# Reshaping a minibinder against a bacterial DUF386 protein

Our target was a bacterial DUF386 domain-containing protein. The site lay across its strands and neighbouring loops, where hydrophobic side chains sat among many charged ones.

The target sequence: MIIDRTDRIENYNGLVENFREAVEFALSLSDKPAGRYECGSLPAGEVFAMVQEGETKPREDGRIEAHRKYIDVQIMLDGGETVYYADIKDLKEIEPYSEEKDAAFYAAGGQPARIEKGMFYVVLPHDGHMPCRELDGPGTYRKIVLKIKWN

The starting design, a helical minibinder of 80 residues: SLSVFERLASLALEAFSDDARLVEALRKKAEEIRARQAAGDPEVESDEGAVEELEGFLYSAGYDGYVPIIDKLIALAKSQ

Every structure and every effect on binding here came from computation, with nothing measured at the bench. Each trial modified the best design so far, which we will call the working design. Target residues are always identified as such; all others belong to the binder.

## Tyr59Ser, Ser60Lys and Pro68Leu

We began with serine in place of Tyr59, lysine in place of Ser60 and leucine in place of Pro68, and saw a large predicted loss. On helix 3, Tyr59 had rested against target Gly35, Arg36 and Met50, with a backbone hydrogen bond to target Gln52. Ser60 had hydrogen-bonded to the backbone of target Glu53, while Pro68 only grazed target Glu100. The variant could not be placed reliably, perhaps because serine could not cover the surface the ring had occupied.

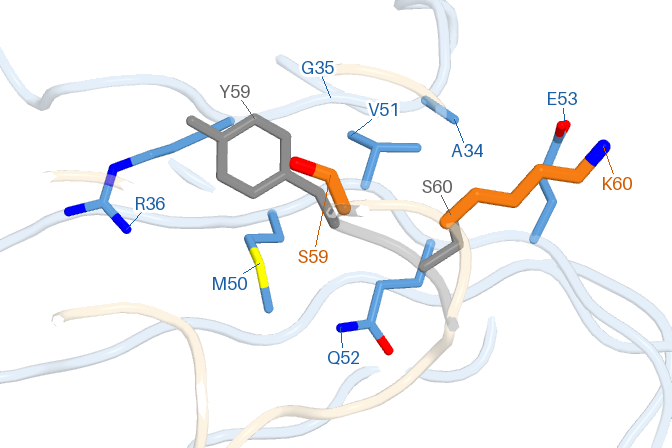
Serine in place of Tyr59 and lysine in place of Ser60 near target Met50 and Gln52, with old side chains gray, new ones orange and target residues blue. Each close-up shows one of several predicted models, with close polar atoms joined by dashes; a bond that most other predictions lack is treated as absent in the text.

## Arg21Val, Tyr59His and Tyr63Ile

Valine in place of Arg21, histidine in place of Tyr59 and isoleucine in place of Tyr63 were predicted to diminish binding sharply. Arg21, on helix 2, had formed a salt bridge with target Asp61, which valine could not supply. The loop residue Tyr63 had touched target Arg63, Glu65 and Phe105. With no dependable pose, the damage could not be divided among the three changes.

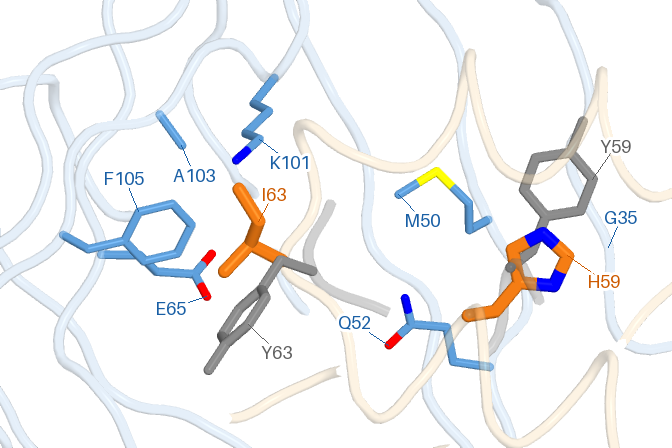
Isoleucine in place of Tyr63 and histidine in place of Tyr59, near target Phe105 and Met50.

## Tyr63Phe, Asp64Gly and Lys72Arg

Next came phenylalanine in place of Tyr63, glycine in place of Asp64 and arginine in place of Lys72, with a large predicted loss. On helix 4, Asp64 had paired with target Lys147, and Lys72 with target Glu100. Glycine removed a charge and may have loosened the helix, though the new arrangement was too uncertain to tell.

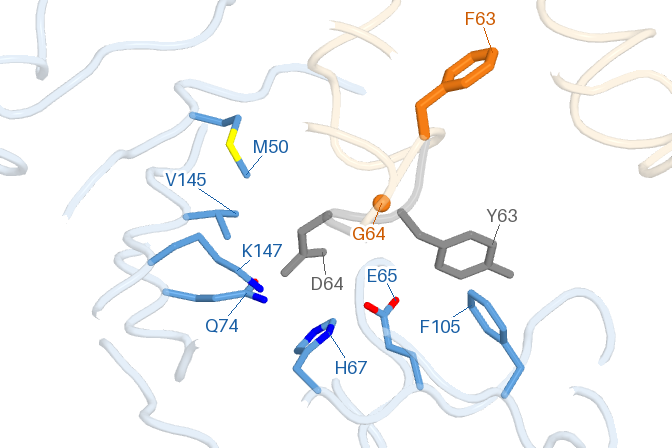
Glycine in place of Asp64 and phenylalanine in place of Tyr63, overlaid on the earlier pose near target Lys147 and Phe105.

## Tyr66His

Histidine in place of Tyr66 left predicted binding about the same. The smaller ring on helix 4 still leaned on target Lys101 but lacked tyrosine's hydrogen bond to target Arg63. The salt bridge from Lys72 to target Glu100 also disappeared, suggesting that neither link was essential. We kept the starting design.

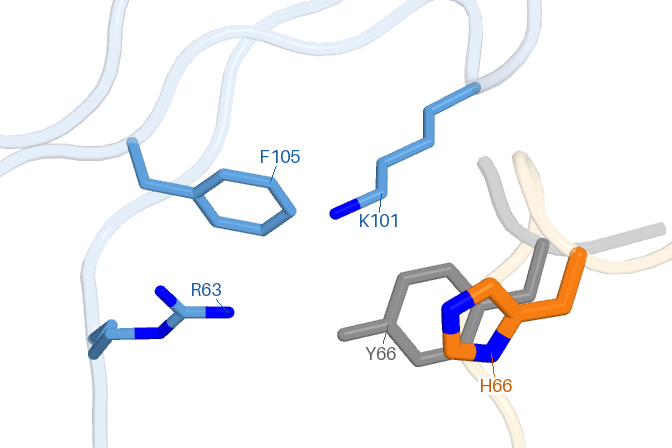
Histidine in place of Tyr66, beside target Arg63 and Lys101.

## Arg21Lys, Tyr59Ile and Tyr63Ile

A large predicted loss followed lysine in place of Arg21 and isoleucine in place of both Tyr59 and Tyr63. No trustworthy pose emerged. Lysine preserved the positive charge that had faced target Asp61, so suspicion fell more naturally on exchanging flat rings for branched side chains.

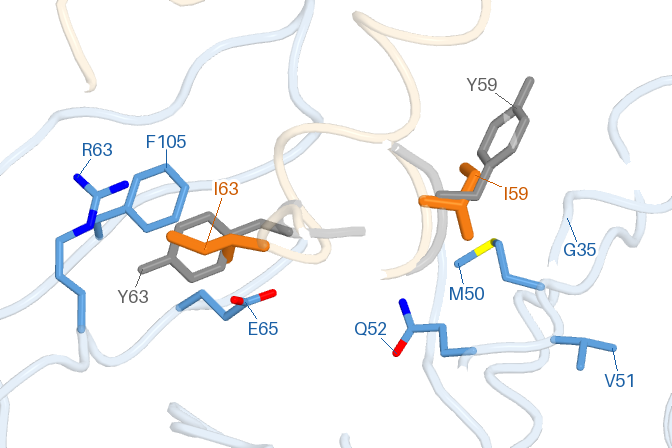
Isoleucine in place of Tyr59 and Tyr63, near target Met50 and Phe105.

## Asp64Gln, Val67Glu and Lys72Leu

With glutamine in place of Asp64, glutamate in place of Val67 and leucine in place of Lys72, the predicted loss was again large. Val67, on helix 4, had nestled against target Phe48 and Met50, a greasy patch poorly suited to a carboxylate. The other changes removed salt-bridging charges, and either problem might explain why the binder found no convincing position.

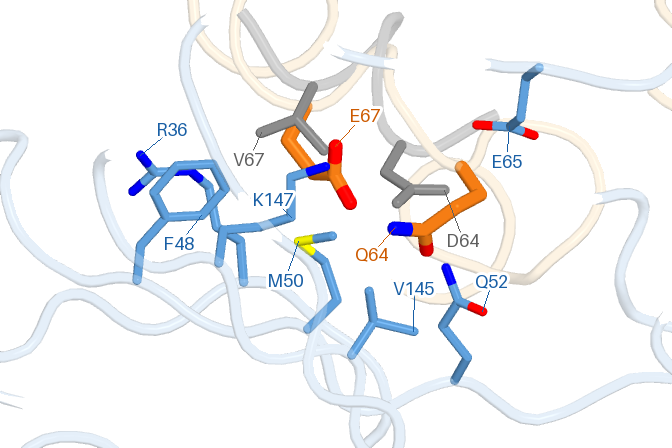
Glutamine in place of Asp64 and glutamate in place of Val67, overlaid on the earlier pose near target Lys147 and Phe48.

## Tyr63Asn

Asparagine in place of Tyr63 was predicted to boost binding. The small amide stayed against target Phe105 but gave up target Arg63 and Glu65, and Tyr66 also lost its hydrogen bond to target Arg63. Those contacts did not explain the gain, but notice that the ring at position 63 proved dispensable. Asn63 entered the working design.

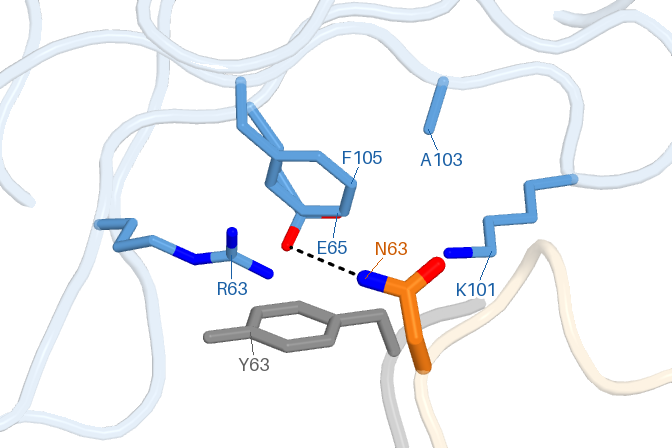
Asparagine in place of Tyr63, near target Arg63, Glu65 and Phe105.

## Asn63Glu, Tyr66Gln and Lys72Arg

Glutamate in place of Asn63, glutamine in place of Tyr66 and arginine in place of Lys72 made no appreciable predicted difference. Glu63 traded contact with target Phe105 for a salt bridge to target Arg63, Arg72 paired with target Glu100, and position 66 remained unengaged. Perhaps the new ion pairs barely repaid the cost of shedding water. None of these changes was kept.

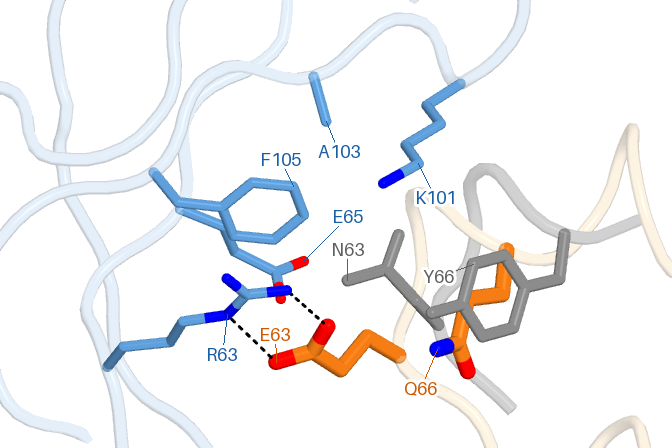
Glutamate in place of Asn63 and glutamine in place of Tyr66, near target Arg63 and Lys101.

## Tyr59Glu, Asn63Arg and Val67Phe

Glutamate in place of Tyr59, arginine in place of Asn63 and phenylalanine in place of Val67 brought a large predicted loss. Both Tyr59 and Val67 had touched target Met50, and now one was charged and the other much bulkier. Poor packing was plausible, but there was no reliable complex to inspect.

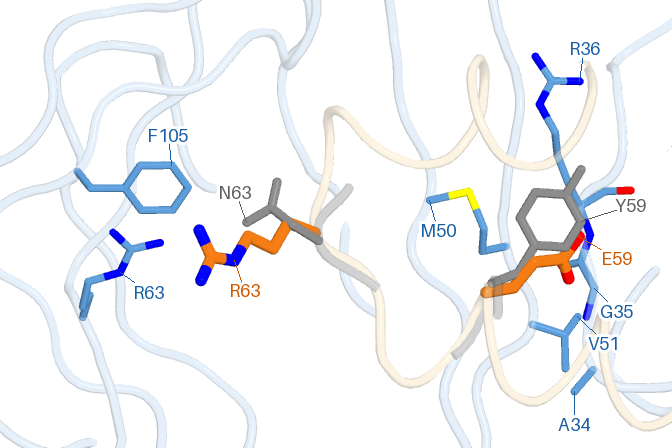
Glutamate in place of Tyr59 and arginine in place of Asn63, overlaid on the earlier pose near target Met50 and Arg63.

## Arg21Gln, Tyr59Leu and Ser60Asp

Glutamine in place of Arg21, leucine in place of Tyr59 and aspartate in place of Ser60 were predicted to diminish binding greatly. The pose became uncertain. Leucine was hydrophobic but lacked a flat face, and aspartate lacked the hydroxyl that had probably suited the backbone of target Glu53.

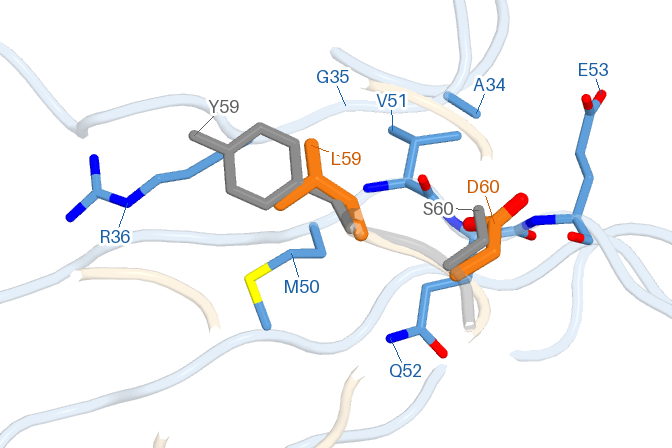
Aspartate in place of Ser60 and leucine in place of Tyr59, overlaid on the earlier pose near target Glu53 and Met50.

## Ala20Pro, Glu43Pro and Pro68Phe

Proline in place of both Ala20 and Glu43, with phenylalanine in place of Pro68, brought a predicted gain. Where Pro68 had hardly reached the target from helix 4, Phe68 met target Phe48, Tyr70, Lys101 and Asp102. Asp64 exchanged its salt bridge with target Lys147 for a hydrogen bond to target Gln74, and Asn63 left target Phe105.

Filling that partly aromatic patch was the likeliest explanation, although the new prolines, in helix 2 and a loop, might have helped without any lasting target contact. All three changes were carried forward.

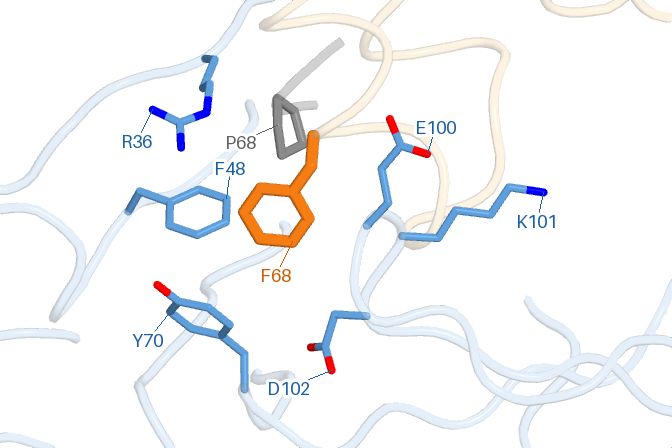
Phenylalanine in place of Pro68, among target Phe48, Tyr70, Lys101 and Asp102.

## Gly62Ile, Asn63Asp and Ile69Leu

Isoleucine in place of Gly62, aspartate in place of Asn63 and leucine in place of Ile69 were predicted to be roughly neutral. Asp63 gained a salt bridge to target Arg63 but sat near the negative target Glu65. Leu69 lost isoleucine's contacts with target Glu100 and Lys101, and Ile62 found no partner, while Tyr66 engaged target Lys101. These effects may have cancelled, and the working design stood.

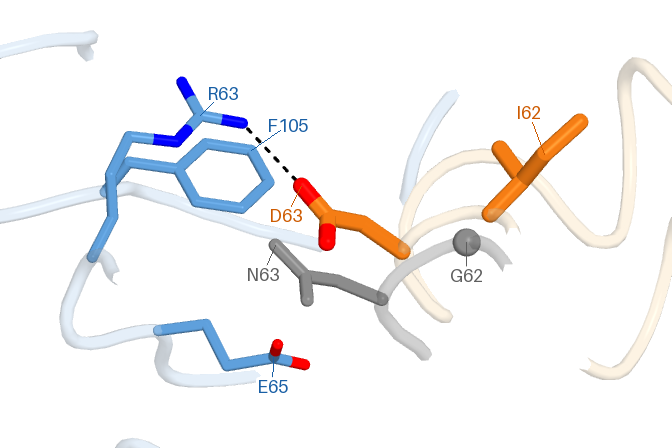
Aspartate in place of Asn63 and isoleucine in place of Gly62, with target Arg63 and Glu65.

## Lys28Arg, Pro42Glu and Gly62Gln

Arginine in place of Lys28, glutamate in place of Pro42 and glutamine in place of Gly62 were predicted to boost binding. None held a steady target contact, whether from helix 2 (Arg28) or from the loops. Elsewhere, Asp64 gained a hydrogen bond to target His67 and recovered target Lys147, while Tyr66 replaced Phe68 against target Lys101. The benefit may have come indirectly, through how helix 4 settled. All three joined the working design.

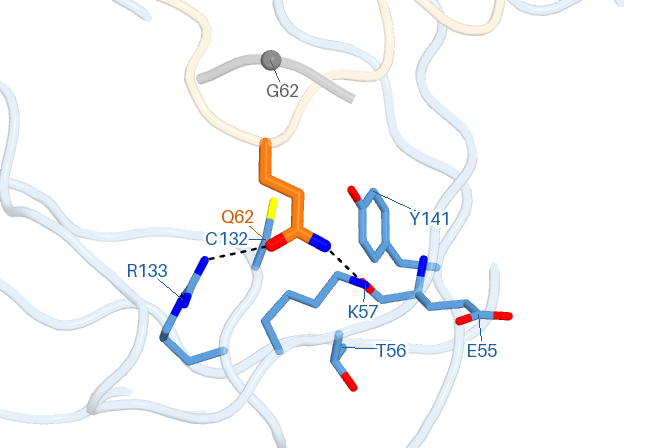
Glutamine in place of Gly62, with the old binder overlaid on the new pose, alongside target Cys132 and Tyr141.

## Arg21Gln, Gln62Glu and Phe68Tyr

For glutamine in place of Arg21, glutamate in place of Gln62 and tyrosine in place of Phe68, the predicted loss was large. The charge that had paired with target Asp61 was gone, and an added hydroxyl may have fitted badly beside target Phe48 and Tyr70. Without a credible pose, both explanations remained guesses.

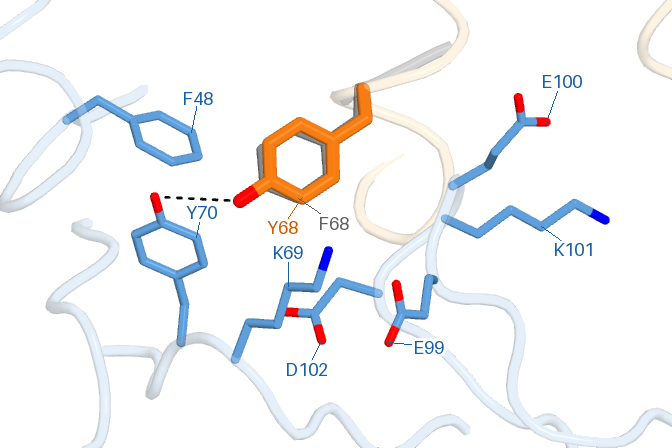
Tyrosine in place of Phe68, near target Phe48, Tyr70 and Asp102.

## Gln62Val, Tyr66Arg and Phe68Met

Valine in place of Gln62, arginine in place of Tyr66 and methionine in place of Phe68 produced a large predicted loss. Val62 merely brushed target Gln52. Arg66 put a positive charge beside target Arg63, where tyrosine had again been hydrogen-bonding, and Met68 reached target Phe48 and Lys101 but missed target Tyr70 and Asp102. Tyr59 also lost target Met50, and Asp64 its polar links. Repulsion and poorer packing probably combined.

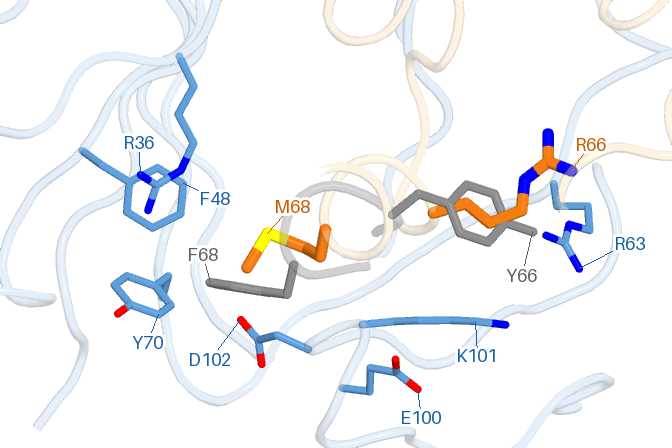
Methionine in place of Phe68 and arginine in place of Tyr66, near target Phe48 and Arg63.

## Ala61Phe, Asp64Glu and Asp71Leu

Phenylalanine in place of Ala61, glutamate in place of Asp64 and leucine in place of Asp71 were predicted to diminish binding severely. Leucine could not replace the salt bridge from Asp71, on helix 4, to target Arg36. Glutamate may have been too long to fit by target His67 and Lys147, although the binder's placement was unresolved.

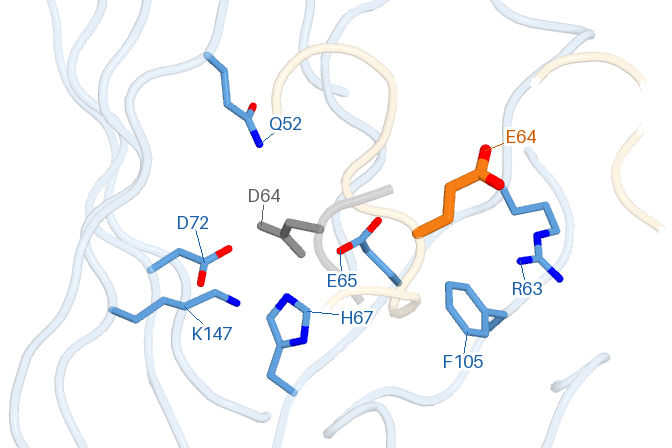
Glutamate in place of Asp64, overlaid on the earlier pose near target His67 and Lys147.

## Ala61Glu, Ile69Val and Lys72Gln

Glutamate in place of Ala61, valine in place of Ile69 and glutamine in place of Lys72 gave a large predicted loss. The previously unengaged loop position 61 now touched target Pro131 and Cys132, but risked repulsion from target Glu65. Meanwhile, positions 69 and 72 let go of the target loop carrying Glu100 and Lys101, which may have added to the cost.

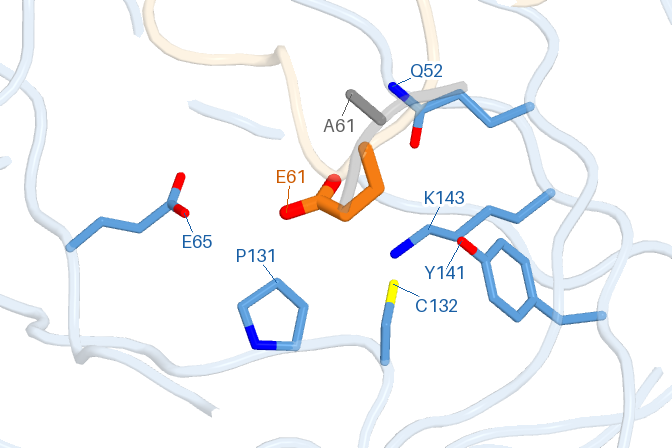
Glutamate in place of Ala61, near target Glu65, Pro131 and Cys132.

## Tyr59Asp, Ser60Tyr and Tyr66Thr

Aspartate in place of Tyr59, tyrosine in place of Ser60 and threonine in place of Tyr66 led to a large predicted loss. No well-defined complex remained. A short acid probably could not stand in for the ring on target Met50, and the new tyrosine may have crowded target Gln52.

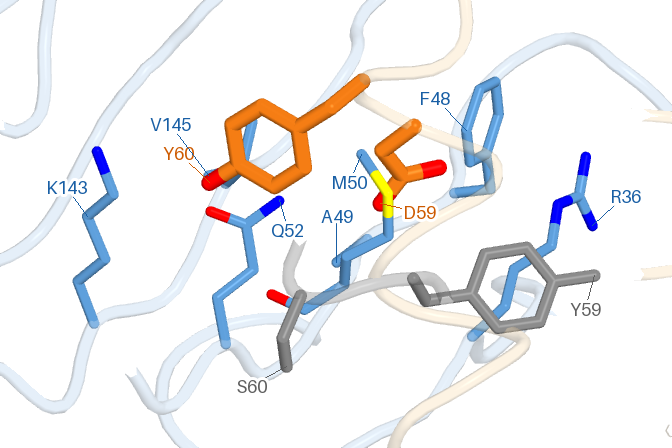
Aspartate in place of Tyr59 and tyrosine in place of Ser60, overlaid on the earlier pose near target Met50 and Gln52.

## What this target wanted

The best design carried Pro20, Arg28, Glu42, Pro43, Gln62, Asn63 and Phe68, with a confidently modelled interface and a large predicted gain over the start.

Its sequence: SLSVFERLASLALEAFSDDPRLVEALRRKAEEIRARQAAGDEPVESDEGAVEELEGFLYSAQNDGYVFIIDKLIALAKSQ

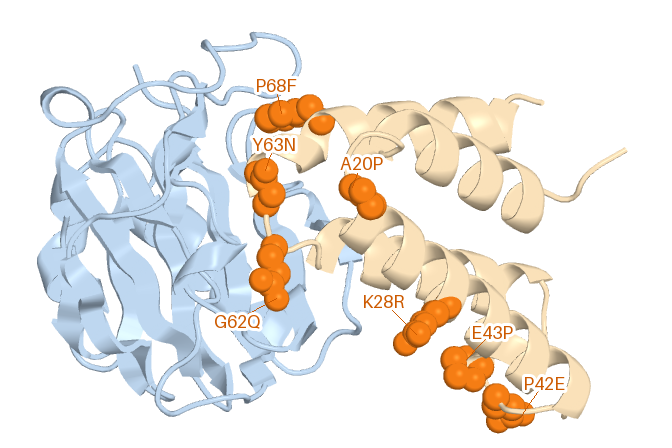
The final complex, with the target pale blue, the binder pale orange and side chains that differ from the start as orange spheres.

So what should we take away? The predictions favored a hydrophobic centre: tyrosine at 59 on target Gly35, Arg36 and Met50, compact valine at 67 on target Phe48 and Met50, and phenylalanine at 68 against target Phe48 and Tyr70.

Around it, they favored a small hydrogen-bonding residue at 60 and complementary charges: Arg21 for target Asp61, Asp64 for target Lys147, and Asp71 for target Arg36. Tyr66, Ile69 and Lys72 met the target loop at Glu100 and Lys101, though positions 66 and 72 tolerated some substitutions. At 63, asparagine was preferred to tyrosine, and variants adding a salt bridge there offered no predicted advantage.

The predictions argued against replacing Tyr59, putting charge into the hydrophobic centre, or adding like charges at 61 and 66, beside target Glu65 and Arg63 respectively. Those warnings all came from combined changes, so each remained an inference about the individual residue.